Scientist: The target is a flatworm (Platyhelminthes) protein containing an XRN2-binding (XTBD) domain, possibly just one domain of the full protein. The binder is an 89-residue minibinder.

Target sequence: MTDRTARVDGMRRPHENPTEWRLRKAFLAKNLDVLGPERLECLSNCFVNHELYGAGYPSKVMSEVRKYGEGIIDSIYNGKSSFAPIHIK

Starting binder: PSEKDEKIIDLLAKLLILASKLLIKELRKKVEKRSGITKEEIKEDEKDLRFMEEVIKRVKNPEIKKEISKEYDLFSEVLKKLKEIEKKQ

This is the structural model for those sequences.
Amino acid sequence: MTDRTARVDGMRRPHENPTEWRLRKAFLAKNLDVLGPERLECLSNCFVNHELYGAGYPSKVMSEVRKYGEGIIDSIYNGKSSFAPIHIK
Amino acid sequence: PSEKDEKIIDLLAKLLILASKLLIKELRKKVEKRSGITKEEIKEDEKDLRFMEEVIKRVKNPEIKKEISKEYDLFSEVLKKLKEIEKKQ
């Protein structure tokens, strides 16, 4: 088991079903080196909800992506953030 | 903004593309039914559309910029129809 694999497996949410985990695991593996831990967790949640449950709450999913993205834009372009900057190696 | 910042904007744009496709599909159903739209929902949709525009301005990858711009145009078109329907409810 690699260090990357252990990091990804450690981010599995309690009680999530195997289908949710499969999608989350794929997202995390793809983005592990680009995003910090908070962003990995938040964006992986958005991704899973979009893929499996977005049709039930499309406007909520979109609103959450927007609110999250506003923080990203503020961090990158305005030099301010009420959240930690996105950590990129 | 750094090269890593540009990749983060690309990821955000990809998330917006996915979220908007789901939302547009749901909104088109409301257009077909000519009902089920509120002023509050339109207000939130307008916020989402304005945010997409902000991200489009910052995307440097031409393929991603083209794709998100396409979704923006589709979203704008659907929202225009929903506003007309809401006036008549």

What is the site like?

Colleague: It is mostly helical, mixing nonpolar and charged side chains. The binder's first helix runs from target Tyr77 and Ile76 past Met62 to Pro58, and its second helix lies along target Arg66 and Ile73. Every structure and binding outcome here is computed rather than measured.

Scientist: What happens with Leu18Val+Leu22Val, in the binder's first helix?

Colleague: Predicted binding is essentially unchanged, so the starting design remains the baseline, the best so far. The leucines made little contact, whereas Val18 meets target His50 and Val22 meets Gly54. Binder Ile8 also trades target Ile76 for Val34. These shifts bring no net benefit.

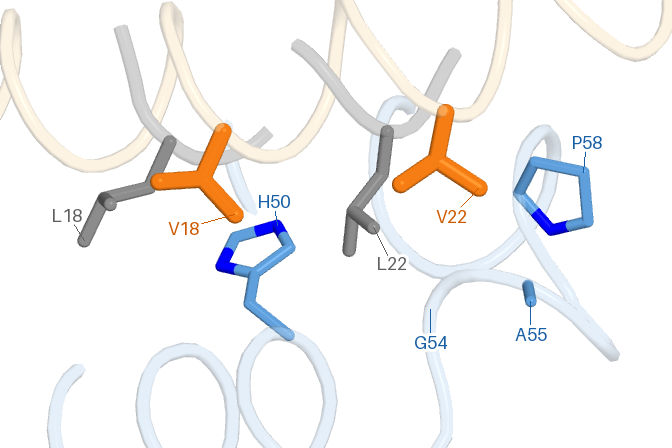
Leu18Val+Leu22Val near target His50, Gly54 and Pro58, with old side chains gray, new ones orange and target residues blue. Only one of the repeated predictions is pictured each time, with dashes for its possible hydrogen bonds; the text goes by what most predictions agree on, which may be fewer bonds.

Scientist: And Leu23Ile+Asp48Tyr, one in each helix?

Colleague: The modelled interface is about as good as before, and the baseline stays. Ile23 keeps target Pro58 and Met62 but loses Ser59. Tyr48 still touches Met62 but cannot form the aspartate's salt bridge with target Arg66, so that bridge seems dispensable in this combination.

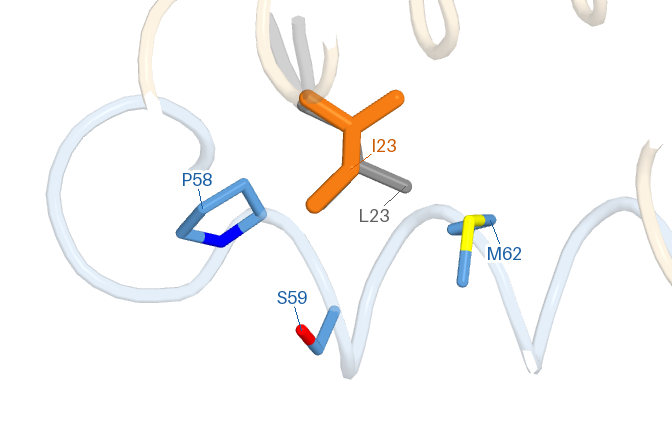
Leu23Ile beside target Pro58, Ser59 and Met62.

Scientist: How does Asp5Val+Leu16Tyr fare?

Colleague: Predicted affinity decreases, and the binder has no reliable placement. Asp5 lay against target Ile76, and Leu16 against Met62 and Val65. Tyrosine may be too bulky there, but either substitution could be responsible.

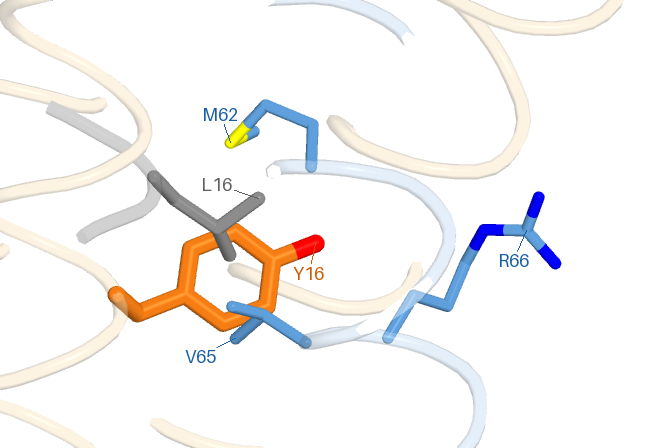
Leu16Tyr with target Met62, Val65 and Arg66.

Scientist: What about Ile9Trp+Asp48Met?

Colleague: The modelled interface deteriorates sharply, leaving no trustworthy arrangement. Ile9 sat against target Ile76 and Tyr77, where tryptophan may not fit. Methionine removes the charge that paired with target Arg66, but so did Tyr48 without harm, so charge loss alone is an unlikely explanation.

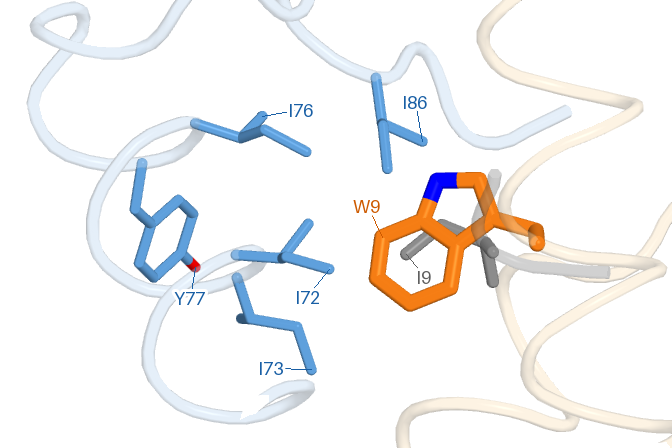
Ile9Trp near target Ile73, Ile76 and Tyr77.

Scientist: What does Asp5Lys+Ile8Tyr do?

Colleague: It leaves predicted binding about level and is not kept. Lys5 rests on target Ile76 as the aspartate did, suggesting that this contact does not need a particular charge. Tyr8 only grazes target Ile72 and Ile76, where isoleucine packed, while binder Leu18 and Leu22 pick up target Phe27 and Pro58.

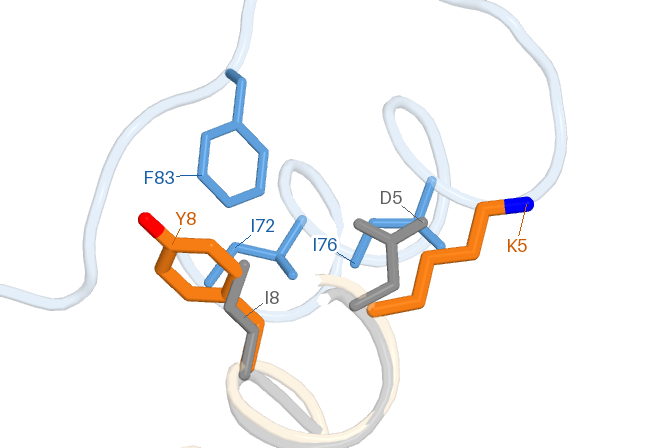
Asp5Lys+Ile8Tyr near target Ile72 and Ile76, with the old binder overlaid on the new pose.

Scientist: And Ile9Phe+Leu12Val?

Colleague: That pair is computed to be unfavorable, with no dependable binding position. Ile9 met target Ile76 and Tyr77, and Leu12 covered Gly69. Glycine has no side chain, so a partner must reach toward its backbone. Valine may fall short, or the phenylalanine may crowd its neighbors.

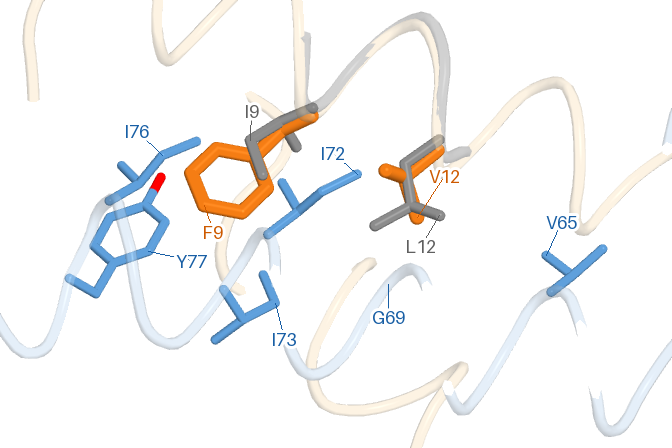
Ile9Phe+Leu12Val overlaid on the earlier pose, near target Gly69, Ile76 and Tyr77.

Scientist: What comes of Lys4Leu+Ile8Leu?

Colleague: There is no real change in predicted affinity, so the baseline holds. Neither lysine nor leucine at position 4 makes a lasting contact. Leu8 turns from target Ile72 and Ile76 to Val34, exchanging one nonpolar partner for another, and binder Leu15 gains target Val65.

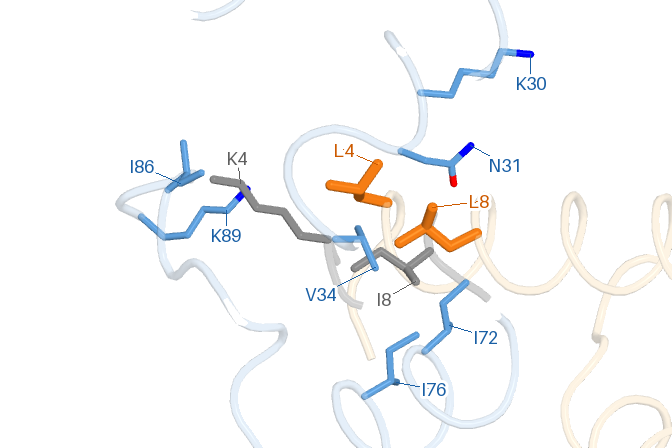
Lys4Leu+Ile8Leu with target Val34, Ile72 and Ile76.

Scientist: How about Ile9Leu+Leu12Pro?

Colleague: Predicted binding is reduced, and where the binder sits becomes uncertain. Leucine retains the nonpolar character that faced target Ile76 and Tyr77, though with a different shape. Proline shortens the side chain over target Gly69 and may bend the helix. That makes it the likelier cause, although this step cannot separate them.

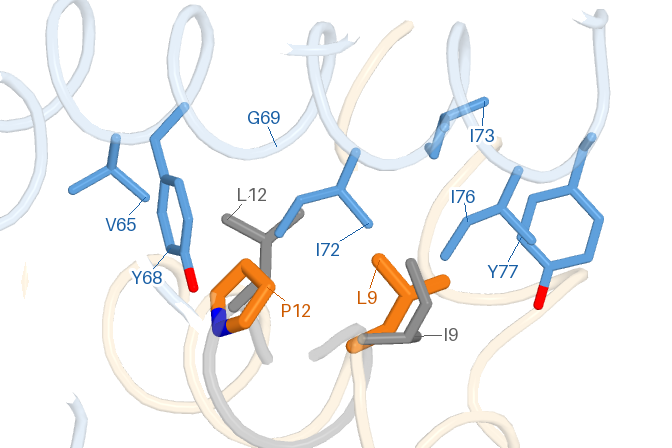
Ile9Leu+Leu12Pro near target Gly69, Ile76 and Tyr77.

Scientist: And Glu26Tyr+Asp48Arg?

Colleague: Predicted affinity decreases steeply, and no convincing complex emerges. Glu26 touched target Pro58, while Asp48 paired with Arg66. Arginine would turn that attraction into repulsion, which may be worse than simply removing the charge, but the bulkier Tyr26 could also contribute.

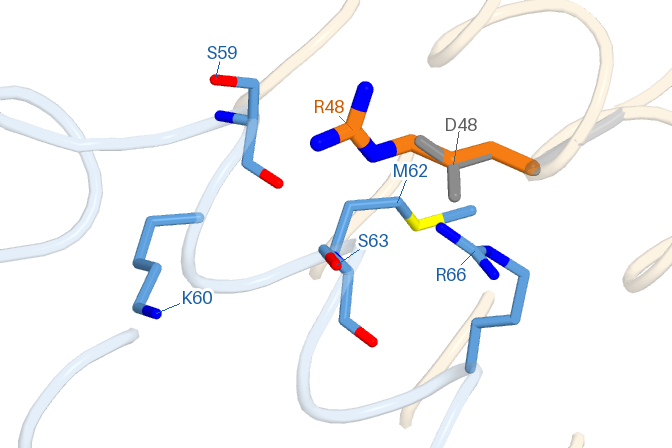
Asp48Arg overlaid on the earlier pose, beside target Met62 and Arg66.

Scientist: What does Lys47Arg do alone, in the second helix?

Colleague: The modelled interface improves, and this becomes the baseline. Like the lysine, Arg47 lies against target Arg66, now with their positive charges close together. Flat guanidinium groups can stack, and the nearby binder Glu44 and Asp48 may offset the repulsion, but the contacts do not clearly explain the gain.

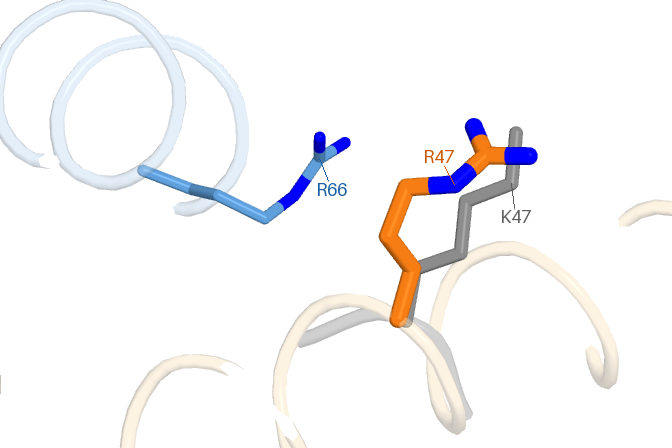
Lys47Arg beside target Arg66.

Scientist: And Lys7Glu, back in the first helix?

Colleague: It is computed to be unfavorable and is dropped. In the new baseline Lys7 lies on target Val34, whereas glutamate finds no stable partner. Binder Leu11 also loses target Leu35, and Leu18 loses its backbone hydrogen bond to His50. Lysine's longer hydrocarbon stem may help seat this helix.

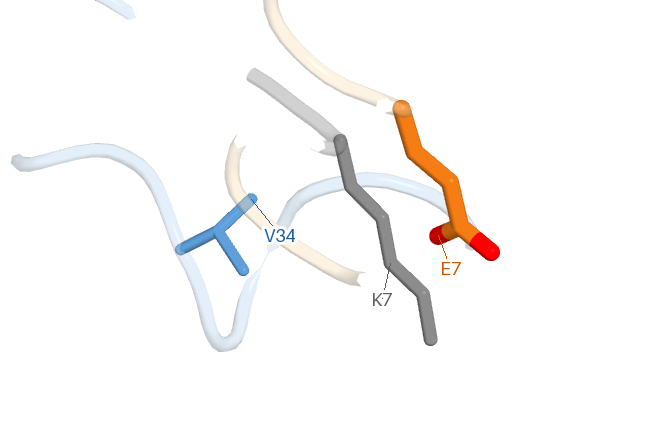
Lys7Glu near target Val34.

Scientist: What happens with Leu12Ser+Leu18Thr?

Colleague: Predicted binding is greatly reduced. Ser12 merely brushes target Gly69, which leucine covered, and Ile72. Thr18 leaves target His50 for faint contact with Phe27 and Asn31, and binder Leu22 loses Gly54. The small polar side chains probably provide too little packing, and new contacts elsewhere do not compensate.

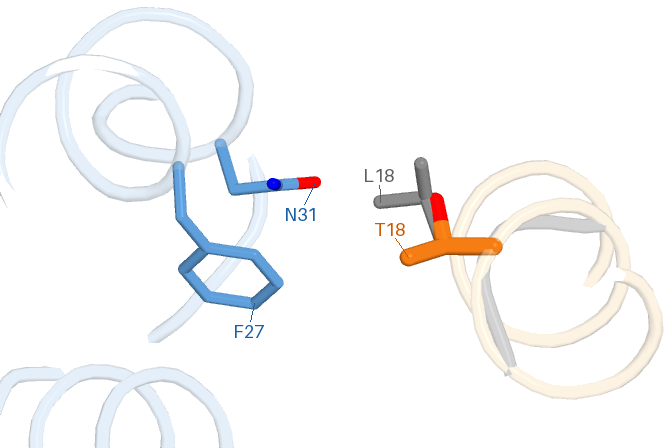
Leu18Thr near target Phe27 and Asn31, with the old binder overlaid on the new pose.

Scientist: What about Leu18Pro+Leu22Lys?

Colleague: Predicted affinity increases substantially, and both substitutions join Arg47 in the baseline. Pro18 stays against target His50, although the backbone hydrogen bond is lost. Lys22 gives up Pro58, keeps His50 and Gly54, and adds its own hydrogen bond to His50. Binder Leu12 also gains target Leu43 and Ile72. Lysine can both pack and donate a hydrogen bond, which may suit histidine, while proline may adjust the helix. Neither can be credited alone.

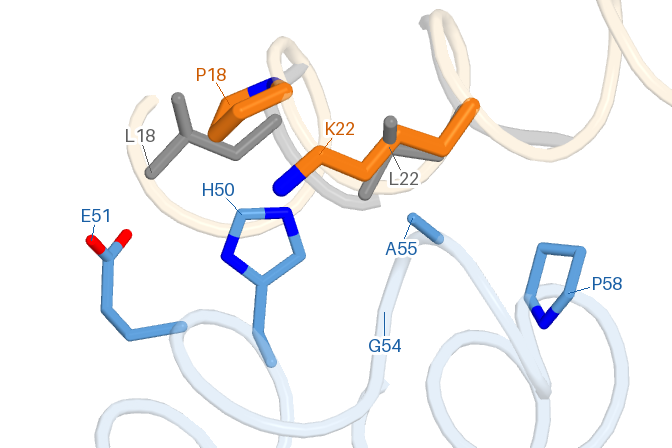
Leu18Pro+Leu22Lys with target His50, Gly54 and Pro58.

Scientist: How does Lys4Arg+Ala19Val fare?

Colleague: Predicted binding is practically unchanged, and the pair is not kept. Val19 extends alanine's contact with target Met62 to His50 and Val61. However, Arg4 only skims target Asp33 and Val34, whereas Lys4 in this baseline packs against Val34. A gain and a loss may be cancelling.

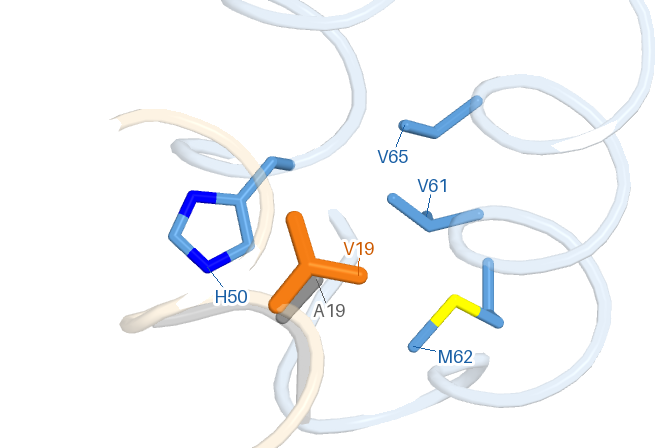
Ala19Val among target His50, Val61, Met62 and Val65.

Scientist: And Ile9Tyr+Leu23Gly?

Colleague: This pair is computed to be strongly unfavorable, with no credible pose. Ile9 touched target Tyr77, and Leu23 covered Pro58, Ser59 and Met62. Glycine removes that side chain and tends to loosen helices, while tyrosine adds bulk at position 9. Either could matter.

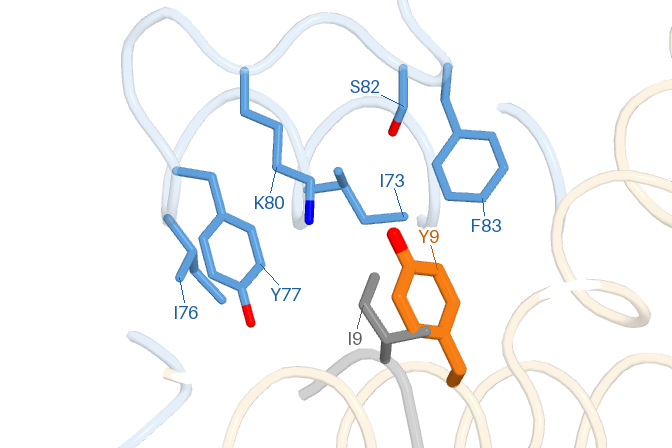
Ile9Tyr near target Ile73, Ile76 and Tyr77.

Scientist: What does Leu16Val+Phe51His do?

Colleague: The modelled interface deteriorates severely, and the binder cannot be placed with confidence. Leu16 reached target Met62 and Val65, while Phe51 spread over Arg66, Gly69, Glu70 and Ile73. Valine is shorter and histidine smaller and more polar, so both helices plausibly lose nonpolar packing.

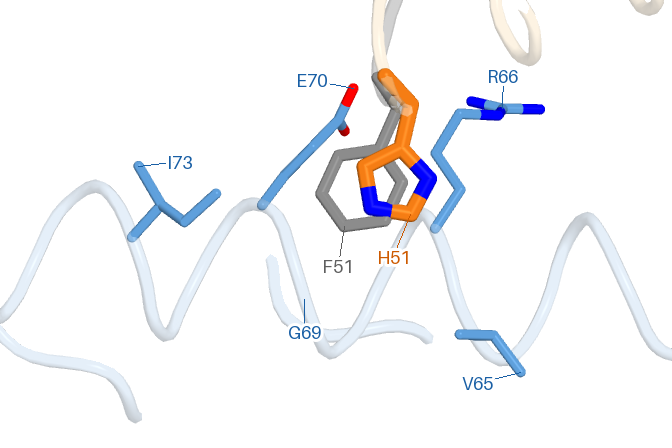
Phe51His overlaid on the earlier pose, near target Arg66, Gly69, Glu70 and Ile73.

Scientist: And Leu11Ile+Ala19Val?

Colleague: Predicted binding is improved, and the baseline takes both. Ile11 keeps target Phe27, Asn31 and Leu35 and adds Val34. Val19 reaches beyond Met62 to His50, Val61 and Val65, although binder Leu12 and Leu16 shed some contacts. The branched side chains may fill these largely nonpolar patches better. Val19 brought no net gain alongside Arg4, so its own share is uncertain.

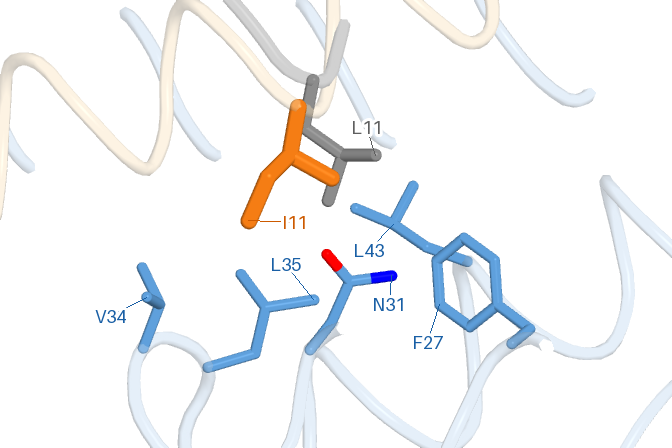
Leu11Ile among target Phe27, Asn31, Val34 and Leu35.

Scientist: What about Phe51Gln?

Colleague: Predicted affinity decreases dramatically, and no reliable complex remains, so the baseline stands. Phe51 lay across target Val65, Arg66, Gly69 and Glu70. This substitution comes alone, so the loss belongs to it. A flexible, polar glutamine probably cannot replace a flat ring over the exposed glycine and its neighbors, which also fits the histidine result.

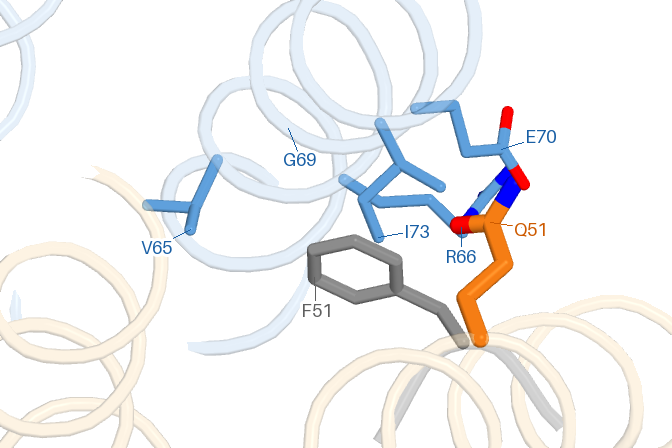
Phe51Gln overlaid on the earlier pose, near target Val65, Arg66, Gly69 and Glu70.

Scientist: Which design is best overall?

Colleague: The one carrying Leu11Ile+Leu18Pro+Ala19Val+Leu22Lys+Lys47Arg. Its predicted binding is greatly improved over the start, and its interface is modelled with confidence.

Final binder: PSEKDEKIIDILAKLLIPVSKKLIKELRKKVEKRSGITKEEIKEDERDLRFMEEVIKRVKNPEIKKEISKEYDLFSEVLKKLKEIEKKQ

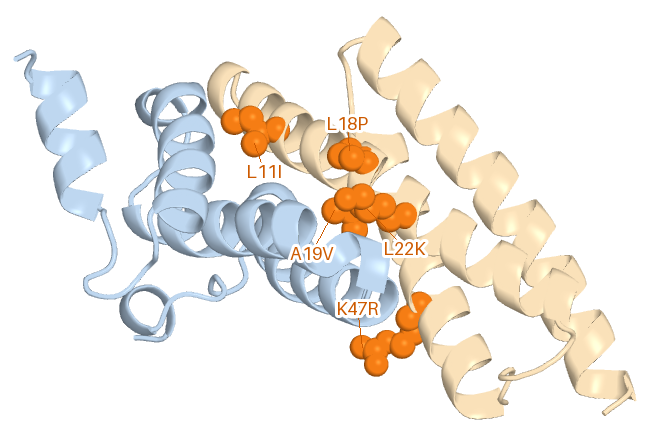
The whole final complex, with the target pale blue, the binder pale orange and side chains that differ from the start as orange spheres.

Scientist: So what does this target want from a binder?

Colleague: The predictions favor a first helix with a mostly aliphatic face: Ile11 against target Phe27, Val34 and Leu35, Leu12 over Gly69, and Leu16, Val19 and Leu23 around Met62. They favor Ile9 beside target Tyr77, Lys7 on Val34, and Pro18 together with Lys22 at His50. On the second helix they favor the ring of Phe51 over target Gly69, and Arg47 against Arg66. Binder Glu44 and Asp48 form salt bridges with that arginine, though the one from Asp48 can be lost. Binder positions 4, 5 and 8 look more tolerant.

The clearest things to avoid are glutamine at binder position 51 and glutamate at 7, each computed to be unfavorable alone. On the weaker evidence of paired substitutions, the predictions also argue against aromatic rings at 9, shorter side chains at 12, tyrosine or valine at 16, glycine at 23 and arginine at 48.